# Redesigning a Nanobody Against Gamma-Glutamylcyclotransferase

A lone tryptophan sits among acidic and aromatic side chains at a site on gamma-glutamylcyclotransferase from *Arcticibacterium luteifluviistationis*, the target of this 125-residue nanobody. Every structure and binding outcome here came from computation rather than experiment.

Target sequence: MSLLFVYGTLMKKYKPNEWSAFLQKNATYVGEASVEGKLYRIDFYPGLVKAEGTVYGEVYKLHEPELVLPRLDDYEDFRPDNLDDSLYLRENVEVKMLHNQKKKTSLIYYFNKSVKYYSEITSGRFSPL

Starting nanobody: DVQLVESGGGLVNPGGSLRLSCAASGRTISTDSMGWFRQAPGKEREFVVAISRTGRTHDAVSLEGRFTISRDNAKNTVYLQINSLRPEDTAVYYCASRRSGPNFPKLGPGIAEYWGQGTLVTVSS

This is the structural model for those sequences.
């Protein structure tokens, strides 16, 4: 039912961690995709903002979104009752699957703080330090 | 009226150690991510180390593990242990916090909600 596009520490191609393991146990990998935006290195994790550009990531189909999303929201510090204070905002976005170029609507976490302190990852592809 | 008050700065010799404290008032830090930043003369404030509300830590790779954060929720205080001090560690050190953060210690300029006034650490050369 719900697709999720991930572009940072939750990706299966990123080094293993407890949250990527959680995602993989609770979702089915669909494939690689791109989305419009710019990617910034915040620290060991990235942030994606709405802007002209291309960011690459992975799409997952969530098995039970009503159970999975609250855990991911806690990880991303998405606060639906206080959007201004959220570190990331969960929204819908159009993604383009790399395999077949088909467009799909997916959930995404947008970084919700100023990026003026951080460097853009101009390749649009996050990797570990 | 939330306050973060750093203490423990001073003049130290190279190779020495120092422990900084950050006492919080006006809120209980047990639900916060806490962190330390520093600003050397003429430079931008930079991340040093952070700890999540659950105790997970992350430090800047360039600092080679010389900086360790710990928290004491009962005293509403966080600490920064600095070992093997070098002249380039000379800076004003700031405590920062963000309430109800993620389990990972995500903190940074523009992300922190509260900042302390800073405490000066001078390492003689």

Residues are numbered sequentially along each chain, without an antibody scheme. In the starting model, binder R53 and R56 in CDR2 formed salt bridges with target D74 and E18, respectively. In CDR3, R98 paired with target D77, and K106 with target E76. Each candidate was made from, and compared with, the best design so far, called the parent.

## Candidate 1: R53H/H58K/K106I

Carrying R53H/H58K/K106I, the binder was predicted to attach less firmly, and the parent was kept. No reliable complex emerged. In the parent, R53 and K106 had paired with target D74 and E76, while H58 met target D43 and F44. Losing the salt bridges plausibly hurt, although no change was isolated.

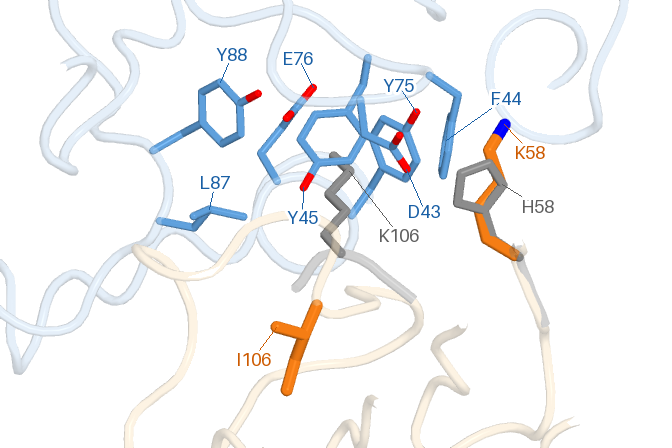
K106I and H58K near target D43, F44, Y45 and E76, with old side chains gray, new ones orange and target residues blue. Only one of the repeated predictions is pictured each time, with dashes for its possible hydrogen bonds; some don't hold up in repeat predictions, and the text doesn't count them.

## Candidate 2: G101T

With G101T, the binder was expected to bind about as strongly, so the parent stayed. The CDR3 glycine had no steady partner, whereas threonine hydrogen-bonded to target D74. Binder H58 meanwhile lost its packing against target D43, which may have offset the gain.

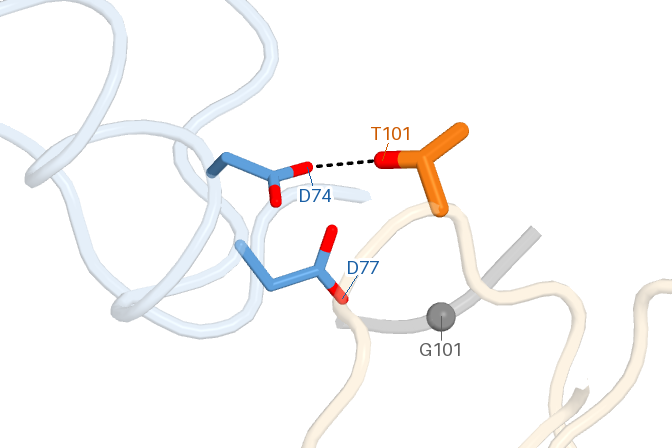
G101T beside target D74 and D77.

## Candidate 3: F104S

Against the parent, F104S gave better predicted binding and was carried forward. The CDR3 phenylalanine had rested against target W19, F44 and Y75. Serine instead hydrogen-bonded to the backbone of target Y75 and touched D77. Binder H58 let go of target D43, but framework F47 settled against target D43 and F44. Removing a bulky ring, even one with aromatic partners, may have let the nanobody seat itself better.

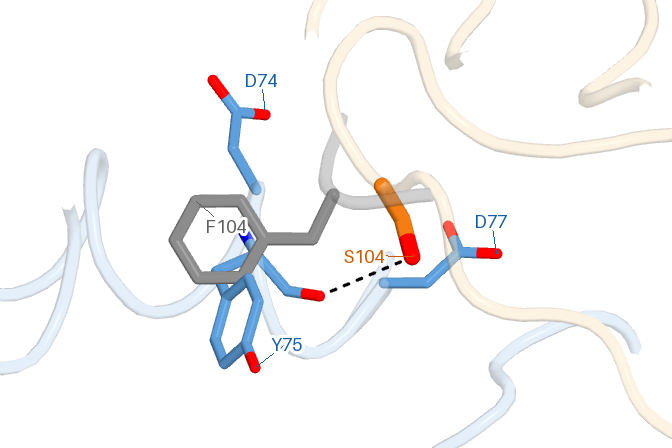
F104S beside target D74, Y75 and D77.

## Candidate 4: S100T/S104F/L107R

S100T/S104F/L107R rendered predicted binding far weaker and was discarded. The complex could not be placed with confidence. In the parent, S100 had only grazed target D77 and R79, and the L107 backbone had bonded to target Y45. Restoring F104 undid the preceding gain and probably contributed, though the other changes may also have mattered.

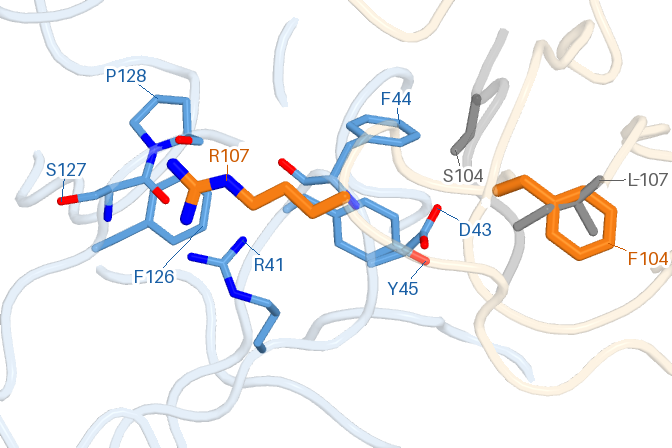
L107R and S104F near target D43, F44 and Y45.

## Candidate 5: G101Q/I111G

For G101Q/I111G, the computed verdict was greatly weakened binding, and the parent remained. No dependable pose was found. Binder G101 had bonded through its backbone to target D77, and I111 had lain against target L87 and K113. Glycine at 111 removed that hydrophobic side chain and may have loosened CDR3.

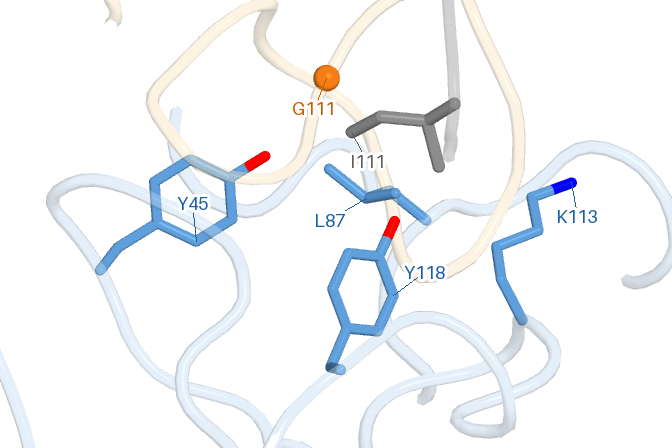
I111G near target Y45, L87, K113 and Y118.

## Candidate 6: G110S

Carrying G110S, the binder was modelled as attaching less firmly, and the change was dropped. The CDR3 glycine had made a backbone hydrogen bond to target Y118. Serine also bonded to that residue and added packing against target Y117 and Y118, so the contacts did not explain the decline. Perhaps the loop needed glycine's backbone freedom.

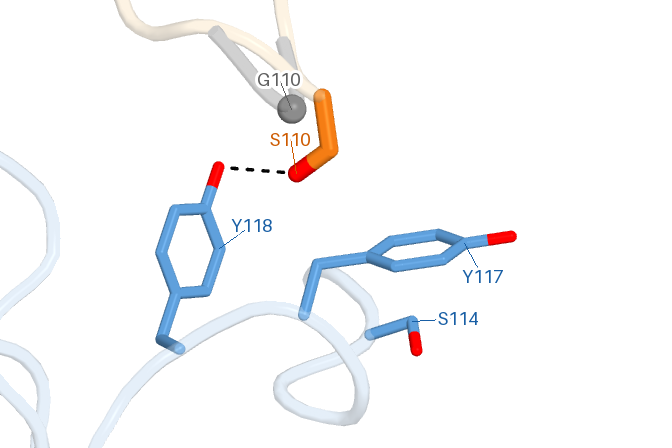
G110S beside target S114, Y117 and Y118.

## Candidate 7: S104L/I111K

With S104L/I111K, the binder was expected to bind far less strongly, leaving the parent in place. Its position on the target was uncertain. Leucine lacked the hydroxyl with which binder S104 had reached the backbone of target Y75, and lysine put a positive charge where I111 had touched target K113. Either could have been costly.

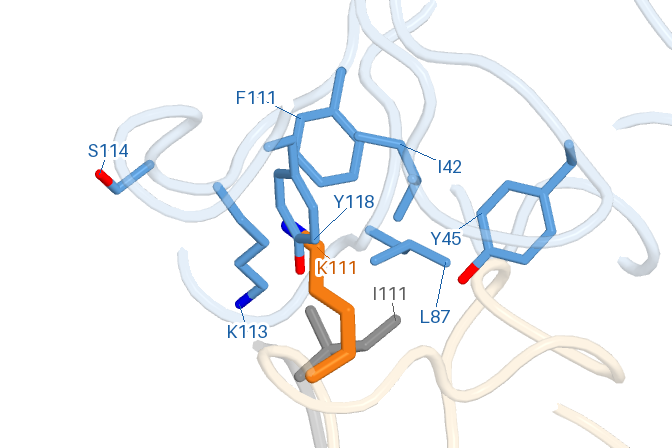
I111K near target L87, F111 and K113.

## Candidate 8: R98Y/N103G

Against the parent, R98Y/N103G gave much worse predicted binding and was set aside. No trustworthy complex resulted. Binder R98 had formed a salt bridge with target D77, and N103 a hydrogen bond with target D74. Removing both the charge and the amide probably left CDR3 poorly matched to this acidic patch.

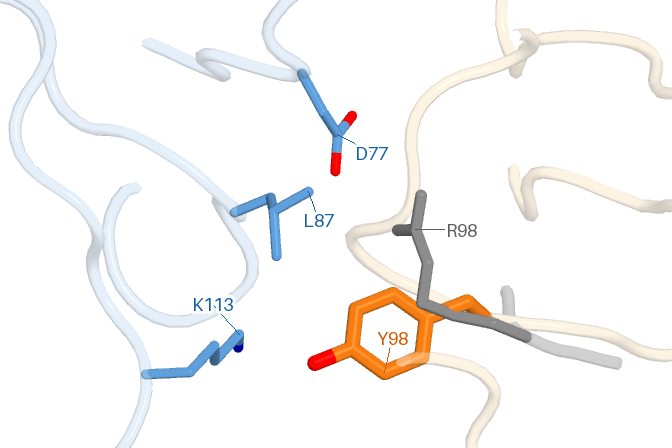
R98Y near target D77, L87 and K113.

## Candidate 9: T54A/G101T

T54A/G101T rendered predicted binding stronger, and this candidate became the parent. CDR2 position 54 had no steady contact before or after. Binder T101 kept glycine's backbone bond to target D77 and added hydrogen bonds and packing with target D74 and D77, as suits a small hydroxyl side chain among carboxylates. Yet G101T alone had been neutral in the starting design, so any benefit may have depended on S104, or T54A may have helped indirectly.

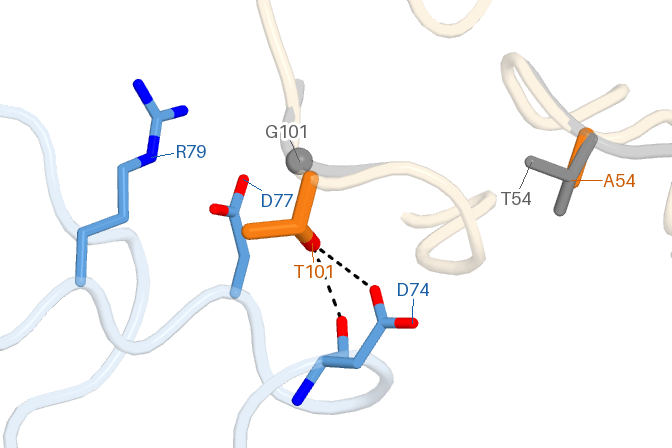
G101T and T54A, with target D74, D77 and R79.

## Candidate 10: S104Q

For S104Q, the computed verdict was weakened binding, so serine stayed. Glutamine touched target D77 and L87 but gave up the hydrogen bond to the backbone of target Y75. Together with the phenylalanine and leucine results, this suggested that binder position 104 preferred a side chain both short and polar.

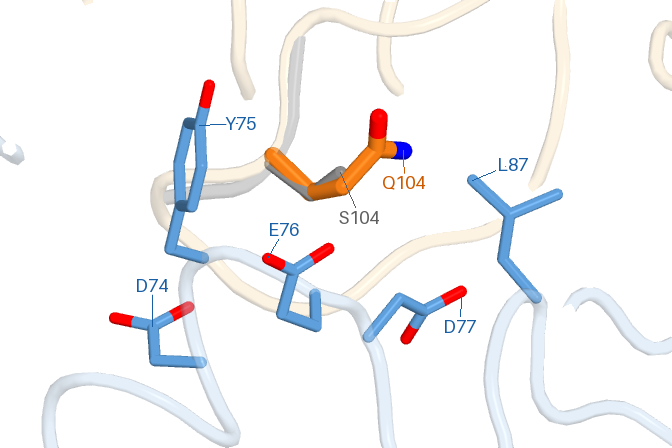
S104Q beside target Y75, D77 and L87.

## Candidate 11: R56S/H58F/I111L

Carrying R56S/H58F/I111L, the binder was predicted to attach more firmly, and all three changes were adopted. Binder S56 replaced the salt bridge to target E18 with a hydrogen bond. Where H58 had touched only target F44, the more hydrophobic F58 also reached target T9 and N17. Binder L111 kept target F111 and K113 but left L87.

Elsewhere, binder D59 gained a salt bridge with target K15, and framework F37 and V61 met target D43 and K15, respectively. This broader footprint may have outweighed some lost CDR3 contacts, though no single change could be credited.

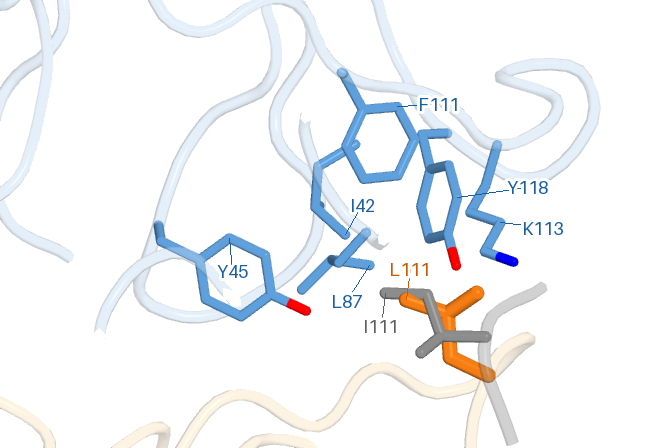
I111L near target L87, F111, K113 and Y118.

## Candidate 12: T101R/K106R/L111D

With T101R/K106R/L111D, the binder was expected to bind much less strongly, and the parent was retained. Binder R101 traded threonine's hydrogen bonds to target D74 for a salt bridge, and R106 kept lysine's partners. Binder D111 bonded to target Y118 but lost target F111, while framework contacts with target P128 and L129 disappeared. Placing a carboxylate on a hydrophobic patch may have cost more than the new polar bonds repaid.

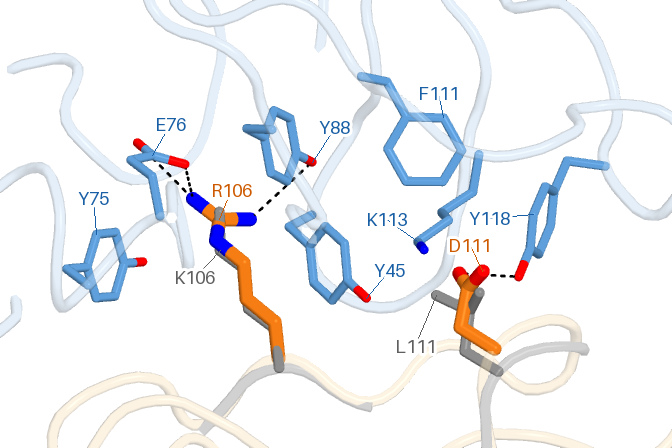
K106R and L111D near target Y45, E76, F111 and Y118.

## Candidate 13: A50M/F58Y/G108V

Against the parent, A50M/F58Y/G108V gave far worse predicted binding and was not kept. Binder M50 lost alanine's faint contact with target F44, and V108, like glycine, only skimmed the target. Binder Y58 held target F44 but lost T9 and N17, and the D59 salt bridge to target K15 vanished. Added bulk at any of these positions might have displaced the CDR2 face.

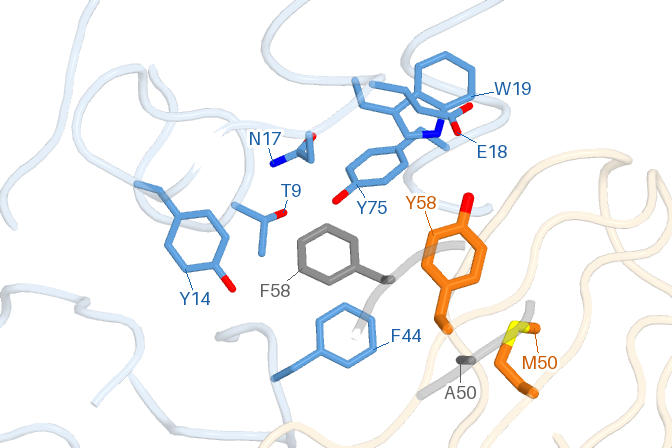
F58Y and A50M near target T9, N17 and F44.

## Candidate 14: N103L/K106W/G108I

N103L/K106W/G108I rendered predicted binding far weaker, and the parent stood. No pose was convincing. Leucine could not reproduce the side-chain bond from binder N103 to target D74, nor tryptophan the salt bridge from K106 to target E76. Isoleucine at 108 may also have crowded the loop.

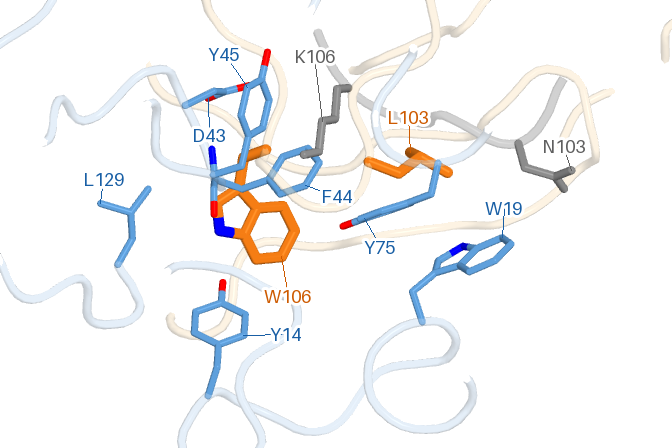
N103L and K106W near target W19, F44, Y45 and Y75.

## Candidate 15: S100G/T101F

For S100G/T101F, the computed verdict was sharply weakened binding, and the changes were discarded. The binding geometry was unresolved. Binder S100 had made only marginal contact, so the likelier cause was replacing the T101 hydroxyl, bonded to target D74, with a large nonpolar ring. Extra flexibility from glycine remained another possibility.

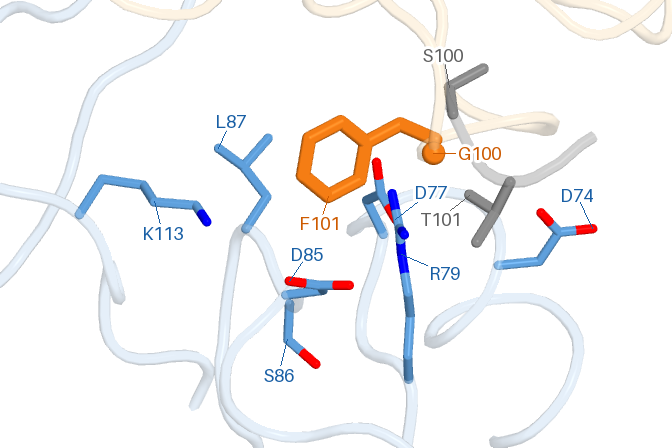
T101F and S100G near target D74, D77 and R79.

## The resulting design

Candidate 11 was the overall best, with far better predicted binding than the start and a confidently modelled interface. It carried T54A/R56S/H58F/G101T/F104S/I111L.

Final nanobody: DVQLVESGGGLVNPGGSLRLSCAASGRTISTDSMGWFRQAPGKEREFVVAISRAGSTFDAVSLEGRFTISRDNAKNTVYLQINSLRPEDTAVYYCASRRSTPNSPKLGPGLAEYWGQGTLVTVSS

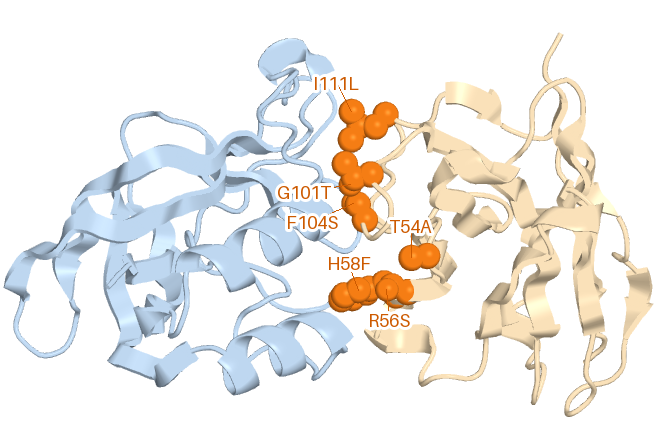
The final complex, with the target pale blue, the binder pale orange and side chains differing from the start as orange spheres.

## What this target wants from a binder

Along the target's largely acidic stretch from D74 to D77, the predictions favored compact hydrogen-bonding side chains at binder T101, N103 and S104. These were flanked by positive charges, with R98 pairing with target D77 and K106 with target E76. They also favored hydrophobic packing, with binder F37, F47 and F58 around target D43 and F44, and leucine or isoleucine at binder 111 near target F111. Binder S56 and D59 added polar links to target E18 and K15.

Single changes argued against phenylalanine or glutamine at binder 104 and serine at 110. Combined changes gave less specific warnings: avoid bulk at binder 101 and 108, glycine or charge at 111, and removal of the side chains that meet target D74, E76 and D77.